A binder for this site on a DinB family protein from Bacillaceae had to cover a modest hydrophobic patch while accommodating the charged side chains and exposed loop backbone around it. All structures and outcomes described here were computed, and none was tested at the bench.

Target sequence: MIHLDSLKQFRLFRRLTLNALSEVNEENLDVQPKGHPNTVRWNAGHLYIAAEFLMNKADRDYVVKRPEWATFFAPGTRPSDWETDPPAIQDIILALEEQRDRIPEHFSGKLSNPASEAFVIGSYNMNTVDSLVNFILYHEGIHCGIIKALNNTSK

Starting binder: MSKKEEKFISQLQEPARGYMEDAMNGDFRNSEGMRKLMLRLFKKVVRLAGKVLDDPSKEPELEAAKAEFQKAYEAVRAELAKIAAAR

Modelled complex:
């Protein structure tokens, strides 16, 4: 029996996301259905950069590896506004794989620590490492589901 | 990771943190112009951080771009605080 904690769940859920991405044909990476604001490529990059900055909030010693990717994938960006070529999907997948190992390694034994900076939504205050890891688990599920739905538009 | 990559990453930590803080916590829906300005200024910092790696004489331009971004960041935060207080 594996003792589950939020870091082990992050490893599992990221593997599921990577599996979903492996099934996307290259021609479908940038398909944007009518009424939908983004693409498979954007969602994959967004998962990466959002997790990087939330983990930097959890511990300022966690160095954000690709800070310039925020120009493509931060909240409020969208593929229709891109003025230069976005990162290649292979680079995004490699970054997601590396992050899958780096986050649990960095935060092992730290889940109960206070966050370096809280993440506040309305009256809810996420002020521990574990609470921020739990937020990225929730966030992973949203965007993995969107990736799967977008991939189904080619079927 | 190369020394150039480490320098690039290091120079961008603070500006990117500021940009992402506004993107994650700020309500840009009240000011699309503020969102576009912040993105444009952050892109300039990114571009100059890259140029400095090959041309160190660009360092004053990078520092000026960082300062311009920081000033805009502080103005956006002040405006968002006014909006929150009015609600």
């Amino acid at each position: 029996m594996i003792h589950l904690d939020s870091l082990k769940q992050f490893r599992l859920f990221r593997r599921l996301t990577l599996n979903a991405l492996s099934e996307v044909n290259e021609e479908n990476l940038d398909v944007q259905p009518k009424g939908h604001p983004n693409t498979v490529r954007w969602n994959a990059g967004h998962l990466y950069i959002a997790a990087e900055f939330l983990m930097n909030k959890a511990d300022r010693d966690y160095v954000v590896k690709r800070p310039e990717w925020a120009t493509f994938f931060a909240p409020g960006t969208r593929p229709s506004d891109w003025e230069t070529d976005p990162p290649a999907i292979q680079d995004i997948i490699l970054a997601l794989e590396e992050q899958r190992d780096r986050i649990p390694e960095h935060f092992s034994g730290k889940l109960s620590n206070p966050a370096s900076e809280a993440f506040v939504i309305g009256s809810y205050n996420m002020n521990t490492v574990d609470s921020l890891v739990n937020f990225i688990l929730y966030h992973e599920g949203i965007h993995c589901g969107i990736i799967k739905a977008l991939n189904n538009t080619s079927k | 990771m190369s020394k150039k990559e480490e320098k690039f990453i290091s120079q961008l930590q603070e500006p990117a943190r500021g940009y992402m803080e506004d993107a994650m916590n700020g309500d840009f829906r009240n000011s699309e112009g503020m969102r576009k300005l912040m993105l444009r200024l952050f892109k300039k910092v990114v571009r100059l951080a890259g140029k400095v790696l090959d041309d160190p004489s660009k360092e004053p331009e990078l520092e000026a771009a960082k300062a311009e971004f920081q000033k805009a960041y502080e103005a956006v935060r002040a405006e968002l605080a006014k909006i929150a207080a009015a609600r």

Each trial mutated the parent sequence, meaning the best binder up to that point.

Trial 1 made Y19F+M20F+R35W. Binder Y19 and M20 had together covered the target's I49, F53, A70, A74 and P75, while binder R35 hydrogen-bonded to the backbone of target G76. The variant was a far poorer predicted binder. It had no reliable pose, so crowding of the patch could not be told apart from loss of the arginine.

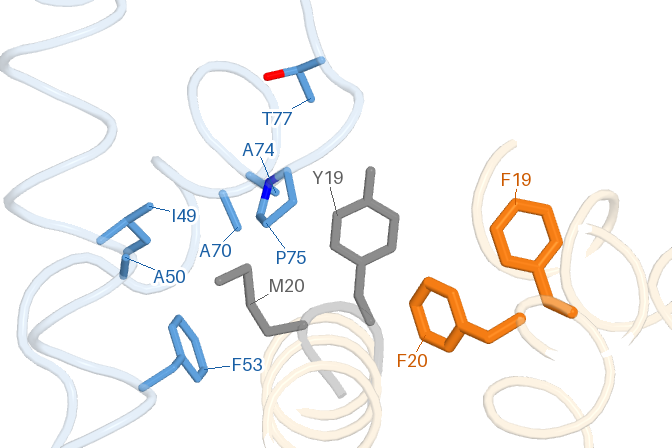
M20F and Y19F overlaid on the parent pose near target I49, F53, A70 and A74, with old side chains gray, new ones orange and target residues blue. Throughout, dashed lines are the polar contacts of just the one model drawn; the description keeps to bonds found in a majority of the models.

Trial 2 combined E21Y+N25Y+V46H. Binder E21 had formed a salt bridge with target K57, N25 had no regular partner, and V46 lay against target E68. Predicted binding weakened sharply, and the binder could not be placed with confidence. Losing the salt bridge was one possible cause.

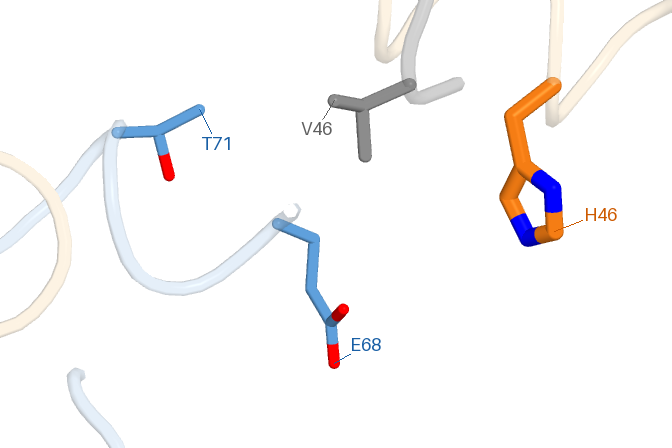
V46H overlaid on the parent pose beside target E68 and T71.

In trial 3, R35L alone replaced the arginine that bonded to target G76 and sat near the like charge of target R78. This was predicted to weaken binding greatly. No convincing complex emerged, suggesting that the arginine's polar contact outweighed any repulsion; a leucine side chain cannot donate a hydrogen bond.

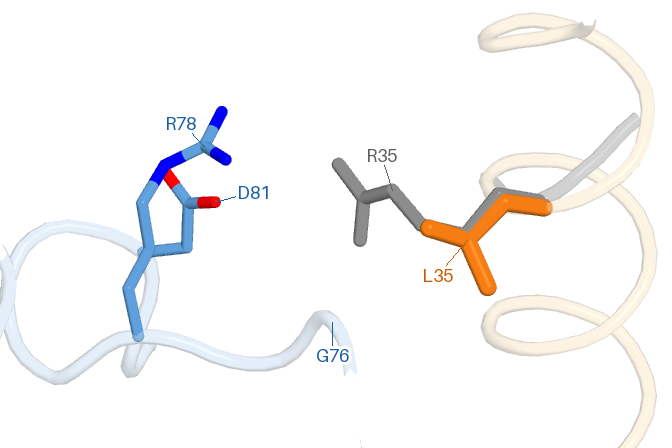
R35L overlaid on the parent pose near target G76, R78 and D81.

Trial 4, N25Q+R35E+F42V, changed the binder's unengaged N25, the same arginine, and a phenylalanine resting on target T71. The result was a much poorer predicted binder with no settled pose. Glutamate might have complemented target R78, but could also have repelled target D81, and the smaller residue at 42 confounded the comparison.

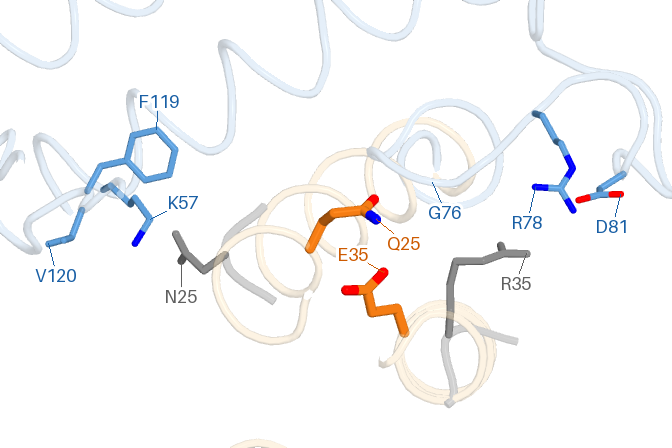
R35E and N25Q overlaid on the parent pose, with target K57, G76, R78, D81 and F119.

Trial 5 made A16F, where the binder's alanine nestled against target F53 and P67. Modelled binding fell steeply, leaving the pose uncertain. Although the surroundings were hydrophobic, a space that suited a methyl group probably could not hold a ring.

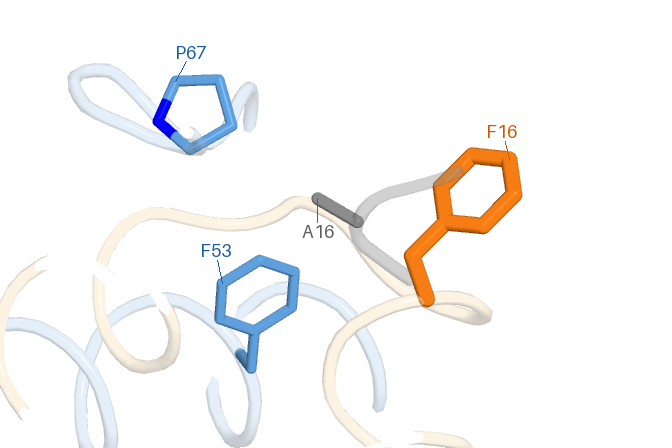
A16F overlaid on the parent pose against target F53 and P67.

Trial 6 introduced F42N on its own, replacing the ring that leaned on target T71. It gave a far poorer predicted binder, without a dependable pose. The small polar amide may have lost packing against the threonine, within the binder itself, or both.

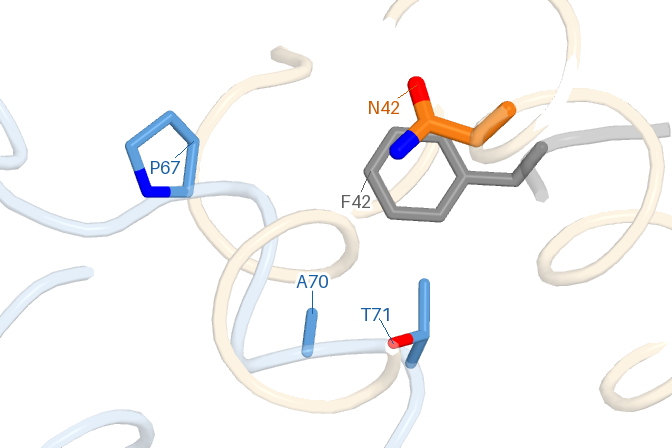
F42N overlaid on the parent pose near target P67, A70 and T71.

Trial 7 was A23S+L39V+F42K. Binder A23 had touched target P75, while L39 and F42 both met target T71. The combination was predicted to weaken binding severely, and no clear arrangement emerged. Loss of F42 was a plausible contributor, given trial 6, though the other mutations could also have mattered.

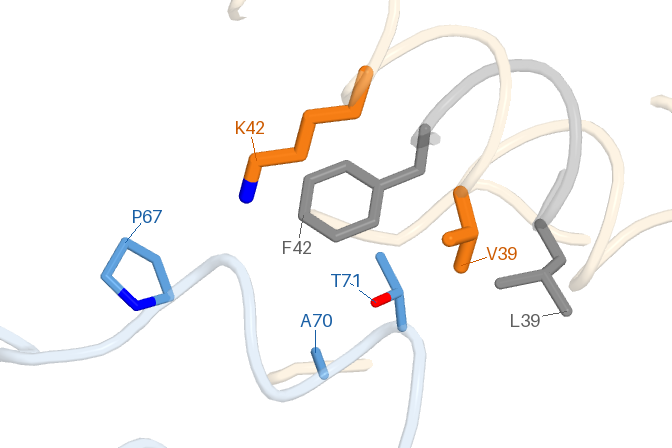
F42K and L39V overlaid on the parent pose near target P67, A70 and T71.

Trial 8, A16E, returned to the alanine facing target F53 and P67. The variant was a much poorer predicted binder and could not be positioned reliably. Since glutamate and phenylalanine both fared badly, size seemed the common problem, with burial of a charge perhaps adding to it.

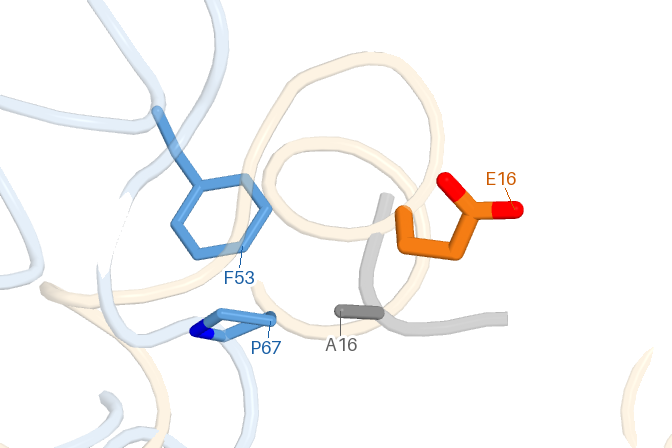
A16E overlaid on the parent pose against target F53 and P67.

Trial 9 made K43R, at a lysine that touched target T71 and formed a salt bridge with target E83. This was a better predicted binder and became the parent sequence. Arginine kept those interactions, packed against E83 and hydrogen-bonded to the backbone of target D81, plausibly helped by its broad guanidinium group. Binder L39 also reached D81, while binder R35 stopped packing against target G76.

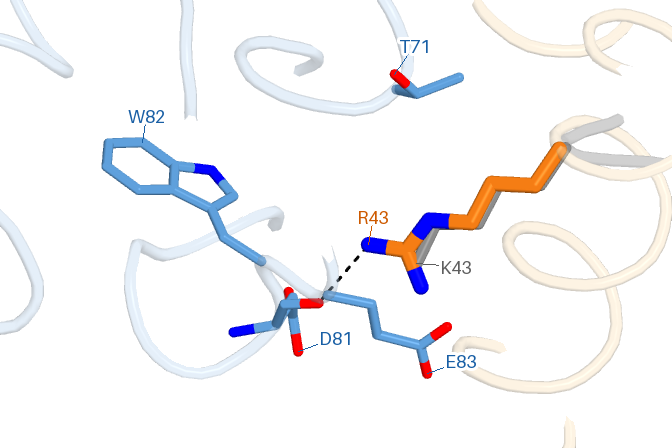
K43R beside target T71, D81, W82 and E83.

Trial 10, F8N+D27E+R43T, replaced that arginine along with binder F8, which lay on target E68, and D27, which grazed target G76. Predicted binding was far weaker. In the binder, N8 and E27 found no lasting partners and T43 retained only target T71, while L39 lost target T71 and D81. Threonine was probably too short to reach the acidic residues, though losing F8 may also have hurt. Gains elsewhere, including a salt bridge from binder R17 to target E117, did not compensate.

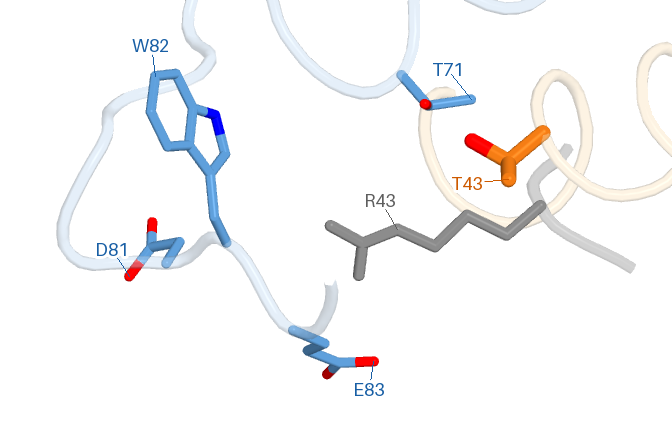
R43T beside target T71, D81, W82 and E83.

Trial 11 made E6K+R43K+A75P. Of these binder residues, only R43 had engaged the target, at T71, D81 and E83. Predicted binding was essentially unchanged, so the parent sequence stayed. Lysine now made both the D81 backbone bond and the E83 salt bridge, which cautioned against treating that chemistry as unique to arginine.

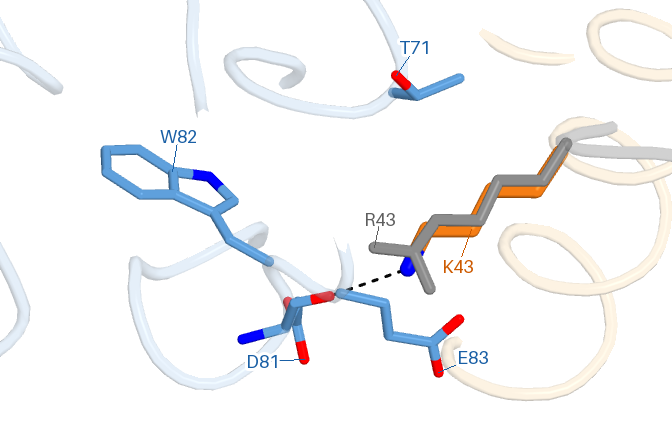
R43K beside target T71, D81, W82 and E83.

Trial 12, G26E+R47K+E61A, changed binder residues that had no sustained contact with the target. It was predicted to strengthen binding, and all three mutations joined K43R in the parent sequence. The new side chains also stayed off the target. Binder M24 now met target L54 and binder R29 met target P75 and G76, while binder E32 lost its salt bridge to target R78 and binder L39 left target D81. An indirect effect on the binder's shape was possible, but the contacts did not explain the gain.

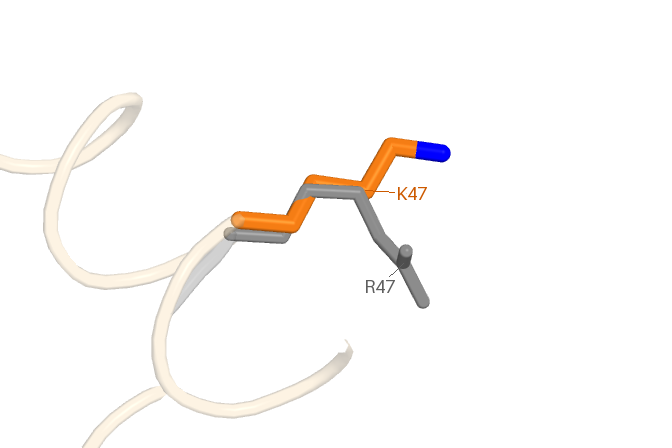
R47K, with no target residue near enough to be drawn.

Trial 13 made Y19L, at the tyrosine lying over target A70 and A74. The variant was a comparable predicted binder and was not kept. Leucine held only A70; binder M24 moved from target L54 to F119, and binder L39 and F42 left target T71, with F42 meeting target E68. The aromatic ring thus seemed dispensable.

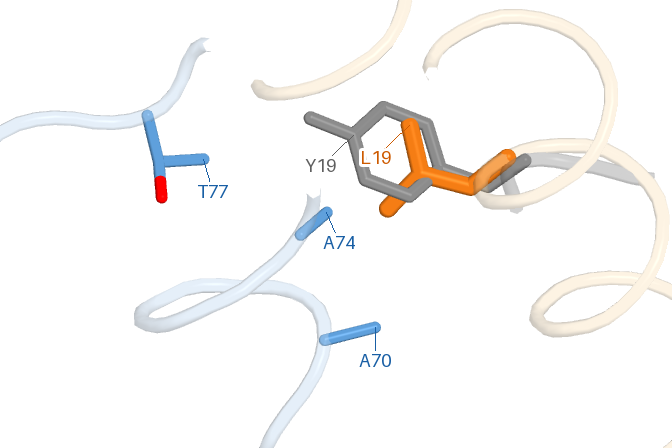
Y19L near target A70, A74 and T77.

In trial 14, M20L replaced the methionine spanning target F53, A70, A74 and P75. Modelled binding held about level, and the parent sequence was retained. Leucine traded target P75 for I49, while binder E21 and M24 took over from A16 against target F53. A hydrophobic side chain of similar size apparently served equally well.

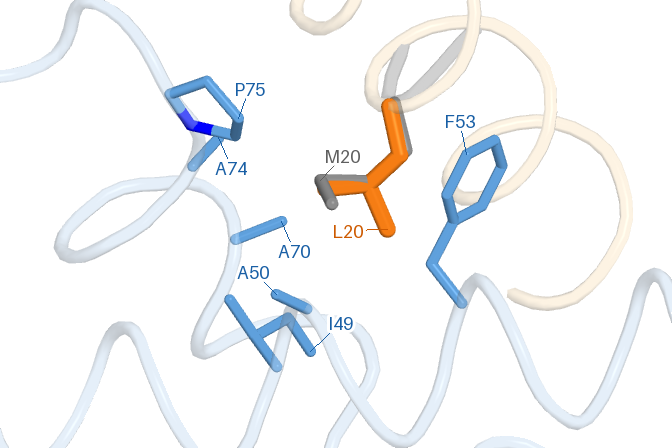
M20L among target I49, F53, A70, A74 and P75.

Trial 15, A16L+Y19R+M20R, altered the binder residues that jointly covered target F53, P67, A70, A74 and P75. It produced a far poorer predicted binder with no trustworthy pose. Extra bulk at 16 and charges on the nonpolar patch were both likely liabilities.

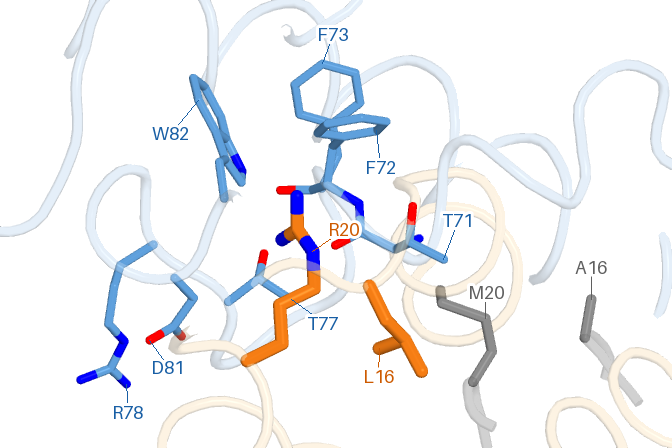
M20R and A16L overlaid on the parent pose, with target T71, F72, F73, R78 and W82.

Trial 16 made Y19T+A23V+R29Y. The tyrosine had touched target A70 and A74, the alanine target P75, and the arginine target P75 and G76. This was predicted to weaken binding greatly. Binder T19 disengaged, V23 and Y29 touched only P75, and target D81 lost its salt bridge with binder R35 and its backbone bond with binder R43. Those losses suggested a shift of the interface, attributable to no single mutation.

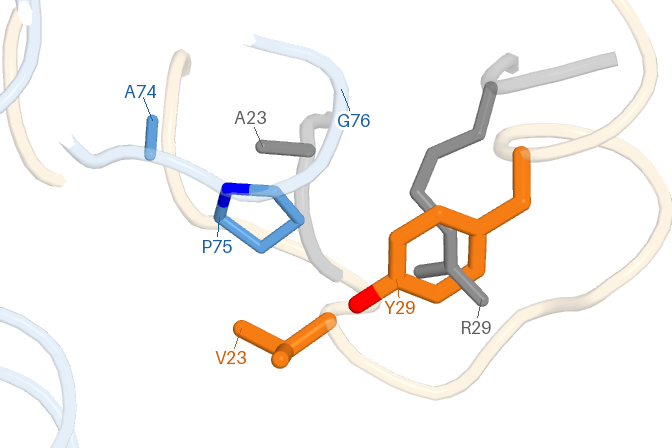
R29Y and A23V near target A74, P75 and G76.

The best design was that of trial 12, carrying G26E+K43R+R47K+E61A. It was a far better predicted binder than the start, with a confidently modelled interface.

Final binder: MSKKEEKFISQLQEPARGYMEDAMNEDFRNSEGMRKLMLRLFRKVVKLAGKVLDDPSKEPALEAAKAEFQKAYEAVRAELAKIAAAR

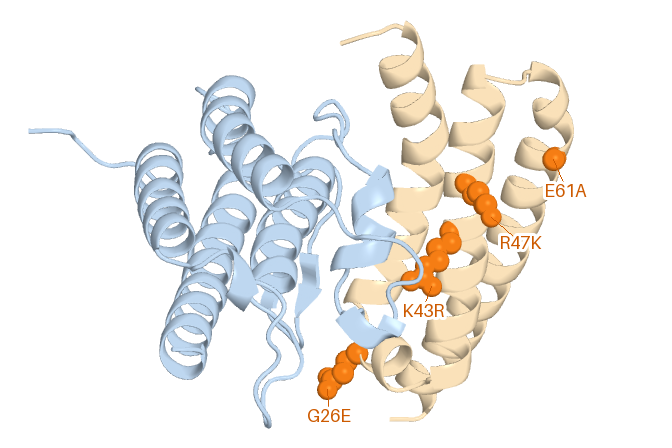
The whole final complex, with the target pale blue, the binder pale orange and side chains that differ from the start as orange spheres.

The predictions favored a binder whose first helix fitted closely over the nonpolar patch, with a small alanine at 16, tyrosine or leucine at 19, and methionine or leucine at 20. On the third helix they favored phenylalanine at 42 near target T71, arginine at 35 near target G76 and D81, and a long basic residue at 43 reaching target D81 and E83, where arginine beat lysine in the direct comparison. Binder Q13, R17 and E21 supplied polar contacts to target V64, N56 and K57, respectively, although their individual worth was never isolated. The clearest things to avoid were enlarging binder position 16, removing the arginine at 35 and making 42 polar. Combined mutations argued more tentatively against charges at 19 and 20 and a short side chain at 43.